The surface in question is a patch of shikimate kinase from the bacterium Alkalibacterium. It is built mostly from helices, with loop residues along one side, and an exposed proline and tryptophan sit among charged and polar neighbors. The binder covering it is a nanobody, a single antibody domain that reaches its target mainly through three loops, CDR1, CDR2 and CDR3. All structures and binding effects described here are computed predictions; nothing has been measured.

Target sequence: MTNILLIGLTGSGKTTVGQALSEQLNLTFTDMDAYIEERAGQRIPVLFEKGENHFRELESKACRELAQQSGQVISTGGGAVVRQENHPWLKQDSFIIWLNRPVEQIARDIDTGHRPLLKDGVDRLYALYAKRKDLYAELADLVVDNSGSLEETLELILSQLPETLRKGDKR

Starting binder sequence: QVQLVESGGGLVQAGGSLRLSCAASGFISRRSIMYWYRQAPGKEREWVAAIIVRNDRTEYADSVKGRFTISRDNAKNTVYLQMNSLKPEDTAVYYCYVYQGEDYWGQGTQVTVSA

Here is the predicted structure of the unmutated complex.
């Protein structure tokens, strides 16, 4: 049974949309960042203090471990697409959705909120988008605009999913 | 249990070609991905290419795109790496790898590219 992967920048709504989607499809929801933290026994900021490469190795391990499971909606970390060696595992028996929330909306949330993952502020967000948008586009089976309400986003996703995924696997 | 044995390495002049083989013994799941990695002296092991067993789709590191081709022969349970237009910086020990619940690595085969 195929997994559904949500990719996109931090702040694009992957966890919120993923949770709601998994409930509607009666599939297991997995947050990749939470998975990494549970397996490592440490919070991501602590893992990054040991070096970015250390975290990226744990992220790659999560990619291949989660690919051995099926019937999940997975909210991927925003950087999971960066290492090309992860791409075969991300593509393995999966349907990939790029949740493309307008960068301006994400930036407004960061500017008014206190999102710890973007310490250098809004300029870093625009740089990440420019750097990663082609990777997201290349990997995605479906691109979904997440500028509206959760219900609008779910309707867009559900209307464009392959039939076998919309019903949940009968087996 | 899987065992991987690489072969086909050797000494070649820059611009030349080599074909590596990785013979697998034991069952390889359709959900597996078979990889080639390489490690040059004093450097970390780096990814080179991958082939998805289910559908034979391939992926390559940027440093080898257009020069290297990964392929698979299911009947022989063997993965190949065709290396063309070799450069001295391709000098390394090349490893076959598969993840199937556990990590399985071959012992490696040396490729040396002389200037």
């Amino acid at each position: 049974m195929t997994n559904i992967l949500l990719i996109g920048l931090t702040g694009s709504g992957k966890t919120t949309v993923g949770q709601a989607l998994s409930e509607q499809l009666n599939l297991t929801f997995t947050d990749m960042d939470a998975y990494i933290e549970e397996r490592a026994g440490q919070r991501i900021p602590v893992l990054f203090e040991k070096g970015e490469n250390h975290f990226r190795e744990l992220e790659s391990k999560a990619c291949r471990e989660l690919a051995q499971q099926s019937g999940q909606v997975i909210s991927t970390g925003g950087g999971a697409v960066v290492r090309q060696e992860n791409h075969p595992w991300l593509k393995q028996d999966s349907f990939i959705i790029w949740l493309n929330r307008p960068v301006e909306q994400i930036a407004r949330d960061i500017d008014t909120g206190h999102r710890p993952l973007l310490k250098d502020g809004v300029d870093r967000l625009y740089a990440l988008y420019a750097k990663r948008k082609d990777l997201y586009a290349e990997l995605a089976d479906l691109v979904v605009d997440n500028s509206g309400s959760l219900e609008e986003t779910l309707e867009l996703i559900l209307s464009q999913l392959p039939e076998t995924l919309r019903k949940g696997d009968k087996r | 249990q899987v065992q991987l044995v690489e072969s086909g390495g050797g000494l070649v002049q820059a611009g030349g070609s080599l074909r590596l083989s990785c013979a697998a013994s034991g069952f390889i799941s359709r959900r597996s991905i078979m990889y080639w990695y390489r490690q040059a002296p004093g450097k970390e092991r780096e990814w080179v290419a991958a082939i998805i067993v289910r559908n034979d789709r391939t992926e390559y590191a940027d440093s080898v795109k257009g020069r290297f081709t990964i392929s698979r022969d299911n009947a022989k349970n063997t993965v190949y790496l065709q290396m063309n237009s070799l450069k001295p910086e391709d000098t390394a020990v090349y490893y076959c790898y598969v993840y199937q619940g556990e990590d399985y690595w071959g012992q490696g085969t040396q490729v040396t590219v002389s200037a």

Residues are numbered sequentially along each chain, not by an antibody scheme.

At the center of the patch lie the target's Pro88 and Trp89, covered by the binder's Ile33 and Tyr35 from CDR1. To one side, the binder's Tyr99 in CDR3 rests against the target's Arg64, Gln68 and Trp89, while its Asp103 forms a salt bridge with Arg64. To the other, the binder's Arg31 pairs with the target's Asp93, and its Glu59 in CDR2 pairs with Lys91. This starting design is the first reference. Each variant is compared with the reference of the moment and replaces it only if it is predicted to bind better.

## R31P/S32Y

What happens when two CDR1 neighbors change together, Arg31 to proline and Ser32 to tyrosine? The variant is predicted to bind worse, so the reference stays. Arg31 starts with a salt bridge to the target's Asp93 and a hydrogen bond from its backbone to Gln92; Pro31 keeps only marginal contact with both. Tyr32, like Ser32 before it, merely grazes Gln92. A likely reason is that proline has no charge to offer Asp93.

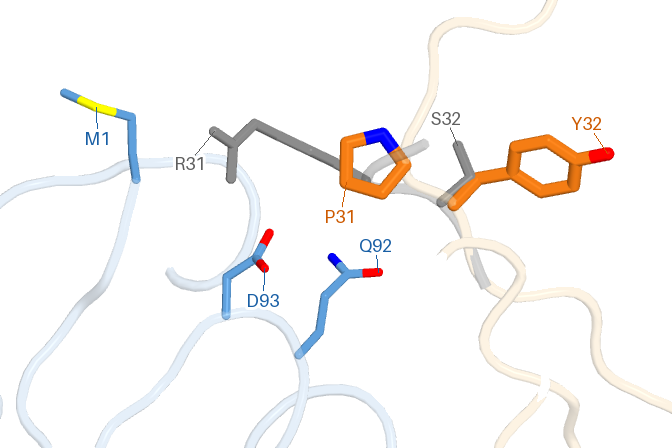
Close-up of R31P/S32Y, with the old side chains in gray, the new ones in orange and the target's Met1, Gln92 and Asp93 in blue. These views use one predicted model apiece and draw its polar contacts as dashes; some don't hold up in repeat predictions, and the text doesn't count them.

## I33P/Y99G

Can the center of the interface manage with smaller side chains, proline for Ile33 in CDR1 and glycine for Tyr99 in CDR3? This pair is predicted to weaken binding strongly, and the reference is kept. Ile33 covers the target's Pro88 and Trp89, and Tyr99 lies against Arg64, Gln68 and Trp89. With both replaced, the model cannot place the binder reliably, so the new contacts can't be read. Glycine has no side chain to fill the space Tyr99 occupies, which probably contributes.

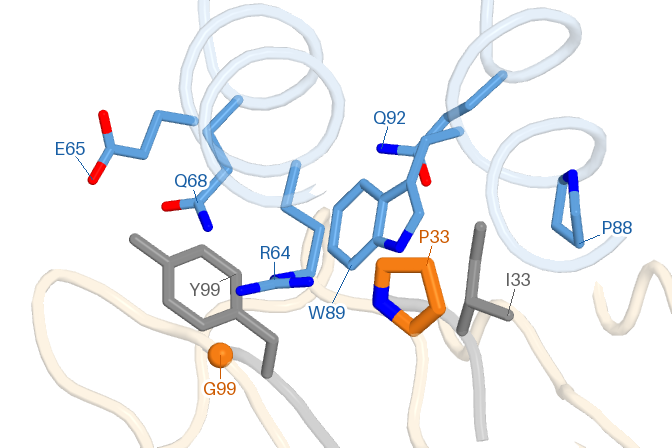
Close-up of I33P/Y99G, with the target's Arg64, Glu65, Gln68, Pro88, Trp89 and Gln92.

## T58E/Y99F

Does Tyr99 need its hydroxyl group? Here it becomes phenylalanine, while Thr58 in CDR2 becomes glutamate. The pair is computed to be strongly favorable, and both mutations enter the reference. Phe99 keeps the contacts with the target's Arg64, Gln68 and Trp89 and adds Glu65. Position 58 has no lasting target contact before or after. Elsewhere, Arg31 gains contact with Gln68, including a backbone hydrogen bond, and the binder's Tyr37 gains one to Glu85. Perhaps the less polar ring suits this packed spot better, but the two mutations are not separated.

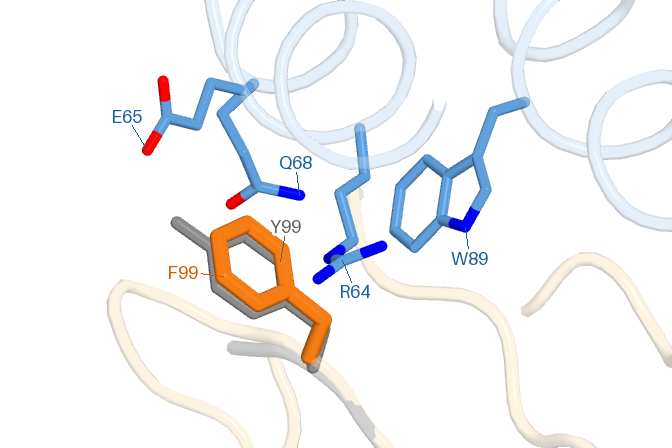
Close-up of Y99F, with the target's Arg64, Glu65, Gln68 and Trp89.

## I33Y/F99Y

If one aromatic ring works well at position 99, would another help at position 33? This variant makes Ile33 a tyrosine and returns Phe99 to tyrosine. It is predicted to diminish binding strongly, so neither mutation is kept. Tyr33 actually gains contacts: it still covers the target's Pro88 and Trp89, reaches Gln92, and hydrogen-bonds to the backbone of Pro88. Tyr99 loses Gln68, however, as does Arg31, and Arg54 in CDR2 loses Asp93. One inference is that the bulkier Tyr33 disturbs its surroundings, so that local gains don't pay for losses nearby.

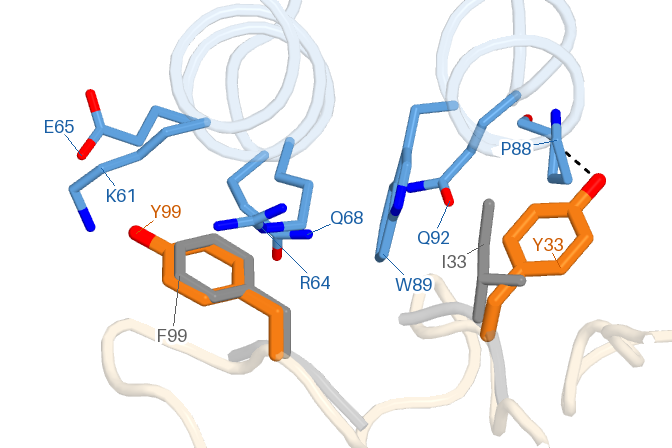
Close-up of I33Y/F99Y, with the target's Lys61, Arg64, Glu65, Gln68, Pro88, Trp89 and Gln92.

## Y35I/G101H

Tyr35 in CDR1 hydrogen-bonds to the target's Trp89 and to the backbone of Glu85. Is it safe to replace it with isoleucine, while Gly101 in CDR3 becomes histidine? The variant is predicted to bind better, and both mutations are carried forward. Yet Ile35 gives up both hydrogen bonds and its contact with Pro88, keeping only Trp89. His101 touches Gln68 as lightly as Gly101 did. The one visible gain is the binder's Ile52 in CDR2, which now rests against Pro88. These contacts alone don't explain the improvement.

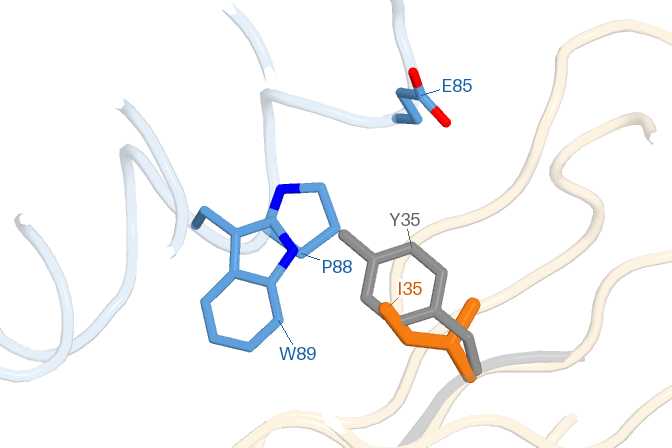
Close-up of Y35I, with the target's Glu85, Pro88 and Trp89.

## R54D/Y97F

What if the charge at position 54 is reversed, arginine to aspartate, while Tyr97 in CDR3 loses its hydroxyl by becoming phenylalanine? Binding is predicted to weaken, and the reference stands. Arg54 forms a salt bridge with the target's Asp93, whereas Asp54 has no stable contact. Phe97 rests against Arg64 but lacks the hydrogen bond Tyr97 makes there. Ile52 also leaves Pro88, although the binder's Glu44 gains a hydrogen bond to Asn53. The simplest inference is that a negative charge is poorly placed beside Asp93.

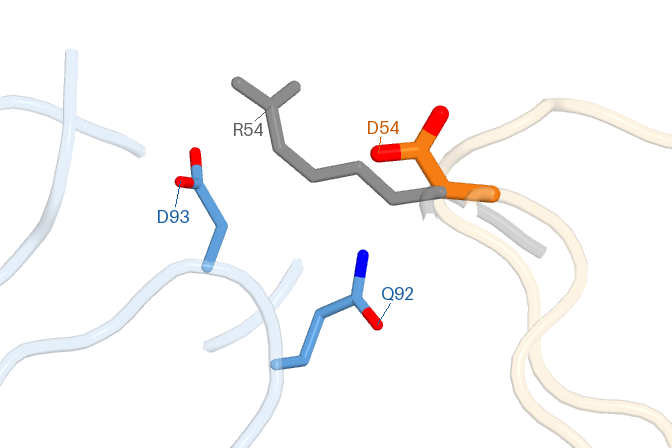
Close-up of R54D, with the target's Gln92 and Asp93.

## S32V/R57K

Arg57 in CDR2 lies against the target's Lys91, positive beside positive. Would the shorter lysine do as well, with Ser32 changed to valine? Together these mutations are computed to be strongly unfavorable, and the reference is unchanged. Lys57 loses the contact with Lys91, Val32 gains only fleeting touches on Gln68 and Gln92, and Ile52 again leaves Pro88. Lysine keeps the positive charge, so the loss may reflect arginine's larger, flatter end group. Even so, the drop looks bigger than these contacts explain.

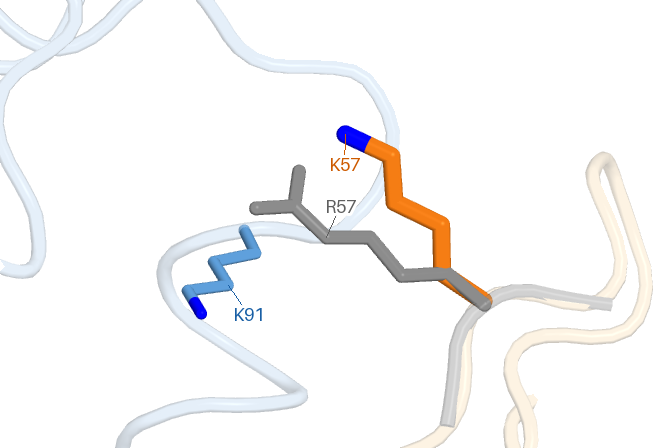
Close-up of R57K, with the target's Lys91.

## R30M/S32N

Does the start of CDR1 tolerate methionine in place of Arg30 and asparagine in place of Ser32? This variant is predicted to bind worse and is set aside. Arg30 has a hydrogen bond from its backbone to the target's Gln92, and Met30 keeps only a slight touch there. Asn32 brushes Gln68, Trp89 and Gln92 without settling on any of them, and Ile52 loses Pro88. Because the lost hydrogen bond belongs to the backbone, a small shift of the loop is a more likely cause than the missing charge.

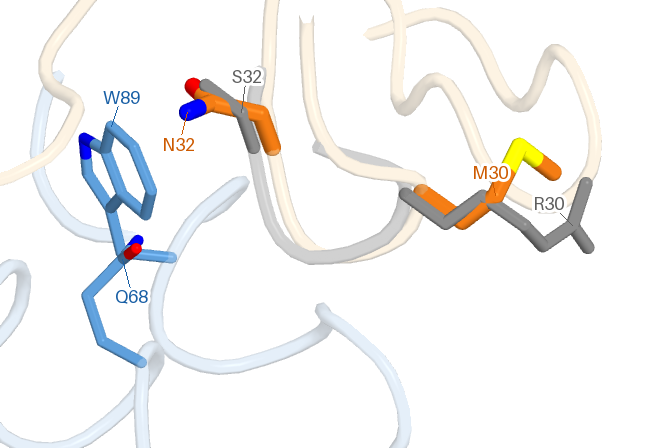
Close-up of R30M/S32N, with the target's Gln68 and Trp89.

## I33R/F99Y

Could a long, charged side chain at position 33 find a partner, if Ile33 becomes arginine and Phe99 becomes tyrosine again? The pair is predicted to weaken binding strongly, so the reference keeps Ile33 and Phe99. Arg33 does find a partner, the target's Gln92, but abandons Pro88 and Trp89. The whole binder shifts, and Arg31 loses its salt bridge with Asp93 and its hydrogen bonds to the backbone of Ala67 and Gln69. Ile35 and Tyr37 pick up some contacts in exchange. A charged side chain probably suits the surface of Pro88 and Trp89 less well than isoleucine.

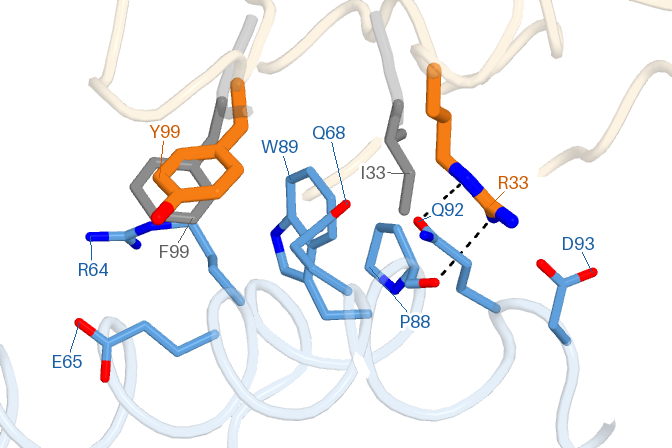
Close-up of I33R/F99Y, with the target's Arg64, Glu65, Gln68, Pro88, Trp89, Gln92 and Asp93.

## R57W/F99K

What if an aromatic ring is added in CDR2, Arg57 to tryptophan, and one is removed in CDR3, Phe99 to lysine? The variant is predicted to bind much worse, and the reference holds. Arg57 lies along the target's Lys91, and Phe99 touches Arg64, Glu65, Gln68 and Trp89. The modelled placement of the variant is too uncertain to say what replaces these contacts. One plausible problem is that Lys99 would bring a positive charge close to Arg64.

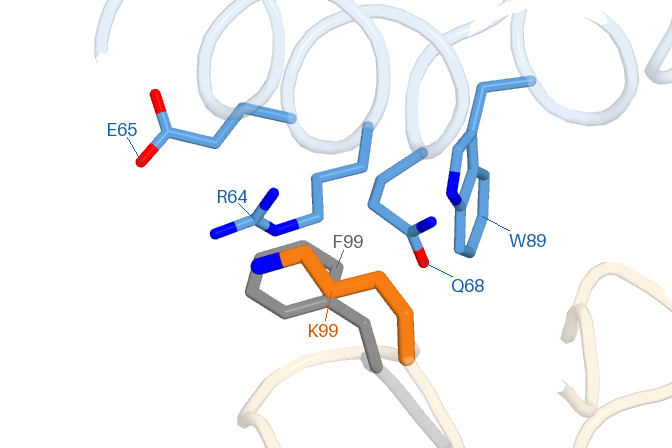
Close-up of F99K, laid onto the earlier design's pose, with the target's Arg64, Glu65, Gln68 and Trp89.

## S32A/H101V

Ser32 and His101 both sit at the edge of the contact area. Does it matter if they become alanine and valine? It does: the pair is computed to be unfavorable, and neither mutation is adopted. Ala32 grazes the target's Gln92, where Ser32 has no lasting contact, and Val101 touches Gln68 as faintly as His101. Both mutations remove polar groups, but the contacts leave the result unexplained.

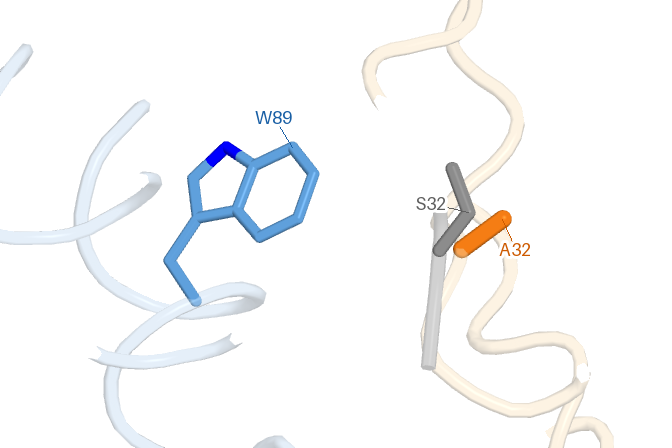
Close-up of S32A, with the target's Trp89.

## R31N/D103S

Can polar but uncharged side chains stand in for charged ones, asparagine for Arg31 and serine for Asp103 in CDR3? The mutations are predicted to diminish binding strongly, and the reference remains. Arg31 hydrogen-bonds to the backbone of the target's Ala67, Gln68 and Gln69 and forms a salt bridge with Asp93; Asp103 forms one with Arg64. The variant has no dependable predicted placement. Losing two charge pairs at once is a reasonable explanation, though the share of each is unknown.

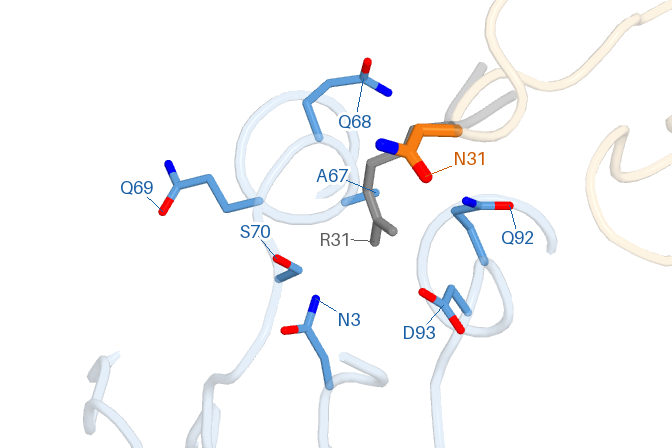
Close-up of R31N, with the target's Asn3, Ala67, Gln68, Gln69, Ser70, Gln92 and Asp93.

## R31V/H101L

How much of Arg31's role belongs to its side chain, and how much to its backbone? Valine at 31, with leucine replacing His101, gives a hint. The variant is predicted to weaken binding strongly and is not kept. Val31 still makes backbone hydrogen bonds to the target's Gln68 and Gln92, but every side-chain contact, including the salt bridge with Asp93, is gone. Leu101 loses its faint touch on Gln68, and Ile52 leaves Pro88. The likely inference is that backbone bonds cannot replace arginine's charge.

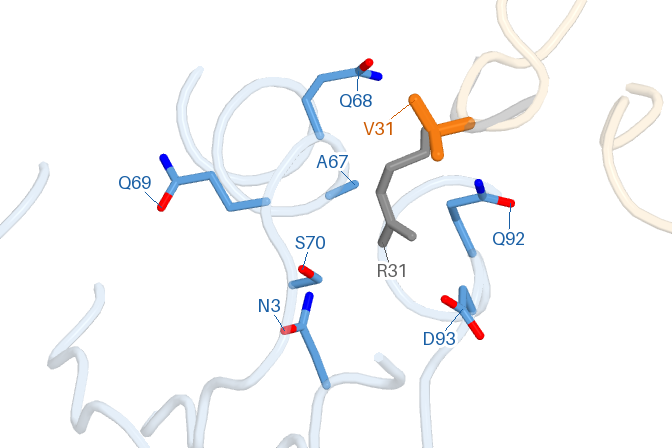
Close-up of R31V, with the target's Asn3, Ala67, Gln68, Gln69, Ser70, Gln92 and Asp93.

## R30S/I35N/V53I

Three mutations arrive together: Arg30 to serine, Ile35 to asparagine and, in CDR2, Val53 to isoleucine. Do they help or hurt? The variant is predicted to boost binding, and all three join the reference. Ser30 keeps the backbone hydrogen bond to the target's Gln92, so that link doesn't need arginine's side chain. Asn35 only skims Trp89, and position 53 has no steady contact either way. Tyr97 now rests against Arg64 as well as hydrogen-bonding to it. That is a modest change, and it doesn't settle which mutation matters.

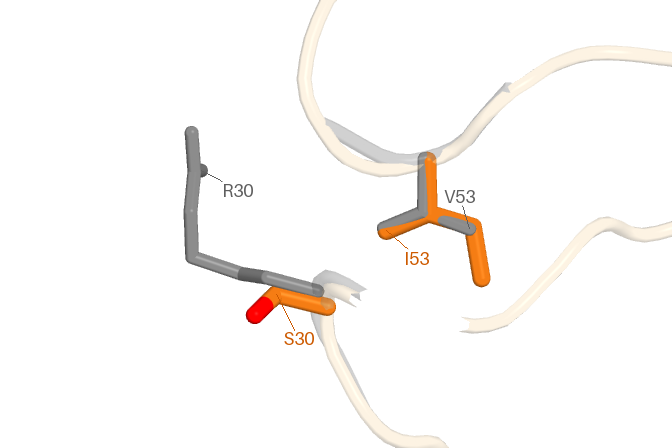
Close-up of R30S/V53I, where no target residue is close enough to be drawn.

## R31K/R54I/R57F

Three arginines face the target from CDR1 and CDR2. Can Arg31 become lysine, Arg54 isoleucine and Arg57 phenylalanine? The combination is computed to be strongly unfavorable, and the reference is retained. Arg31 and Arg54 both form salt bridges with the target's Asp93, and Arg57 lies along Lys91. No trustworthy arrangement is predicted for the variant, so its contacts remain unknown. Ile54 cannot pair with Asp93, which may be part of the cause, but the three effects are inseparable.

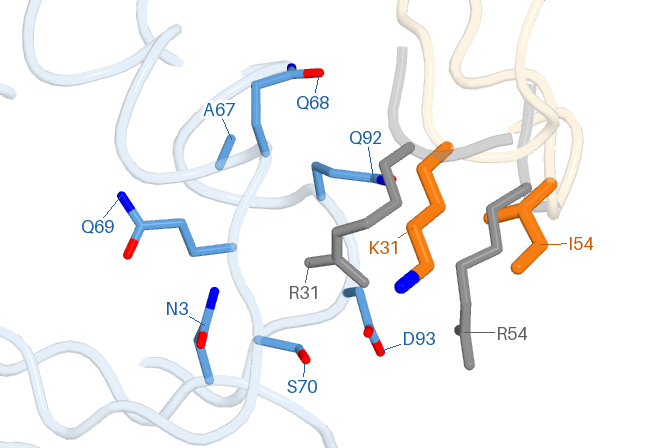
Close-up of R31K/R54I, laid onto the earlier design's pose, with the target's Asn3, Ala67, Gln68, Gln69, Ser70, Gln92 and Asp93.

## The final design

The last reference, R30S/Y35N/V53I/T58E/Y99F/G101H relative to the start, is the best design overall. It is predicted to bind much better than the starting design, with a confidently modelled interface.

Final binder sequence: QVQLVESGGGLVQAGGSLRLSCAASGFISSRSIMNWYRQAPGKEREWVAAIIIRNDREEYADSVKGRFTISRDNAKNTVYLQMNSLKPEDTAVYYCYVFQHEDYWGQGTQVTVSA

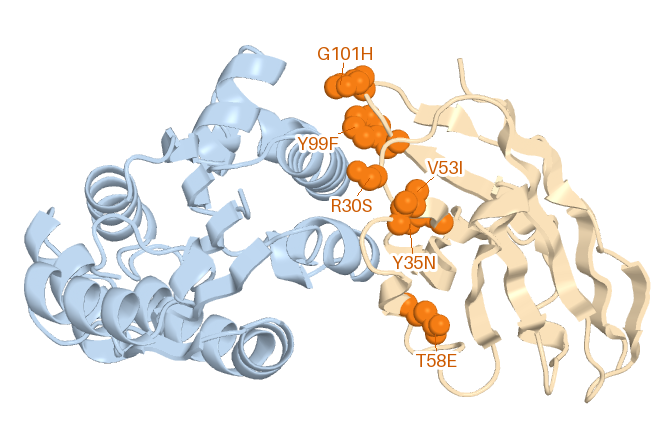
The whole final complex, with the target in pale blue, the binder in pale orange and the side chains that differ from the start as orange spheres.

## What this surface wants from a binder

The predictions favor an apolar center. Isoleucine at 33 covers the target's Pro88 and Trp89, and proline, tyrosine and arginine there all coincide with large losses, though position 99 changes each time too. At 99, phenylalanine is favored over tyrosine, glycine and lysine, again only in combinations.

Around that center, charge matters. Arginine at 31 serves Asp93 and the nearby backbone; proline, asparagine, valine and lysine all appear in weaker variants. Arginine is also favored at 54, where aspartate and isoleucine fare worse, and at 57, despite the neighboring Lys91. Glu59 pairs with that lysine but is never varied. Tyr97, and perhaps Asp103, suit Arg64.

Positions 30 and 35 look more adaptable, since serine and asparagine are accepted there. Serine at 32 is best left alone: four replacements all accompany weaker predicted binding, for reasons the contacts don't show. Above all, the predictions advise against putting a negative charge beside Asp93, a positive one beside Arg64, or a polar group over Pro88 and Trp89 merely to gain one more hydrogen bond.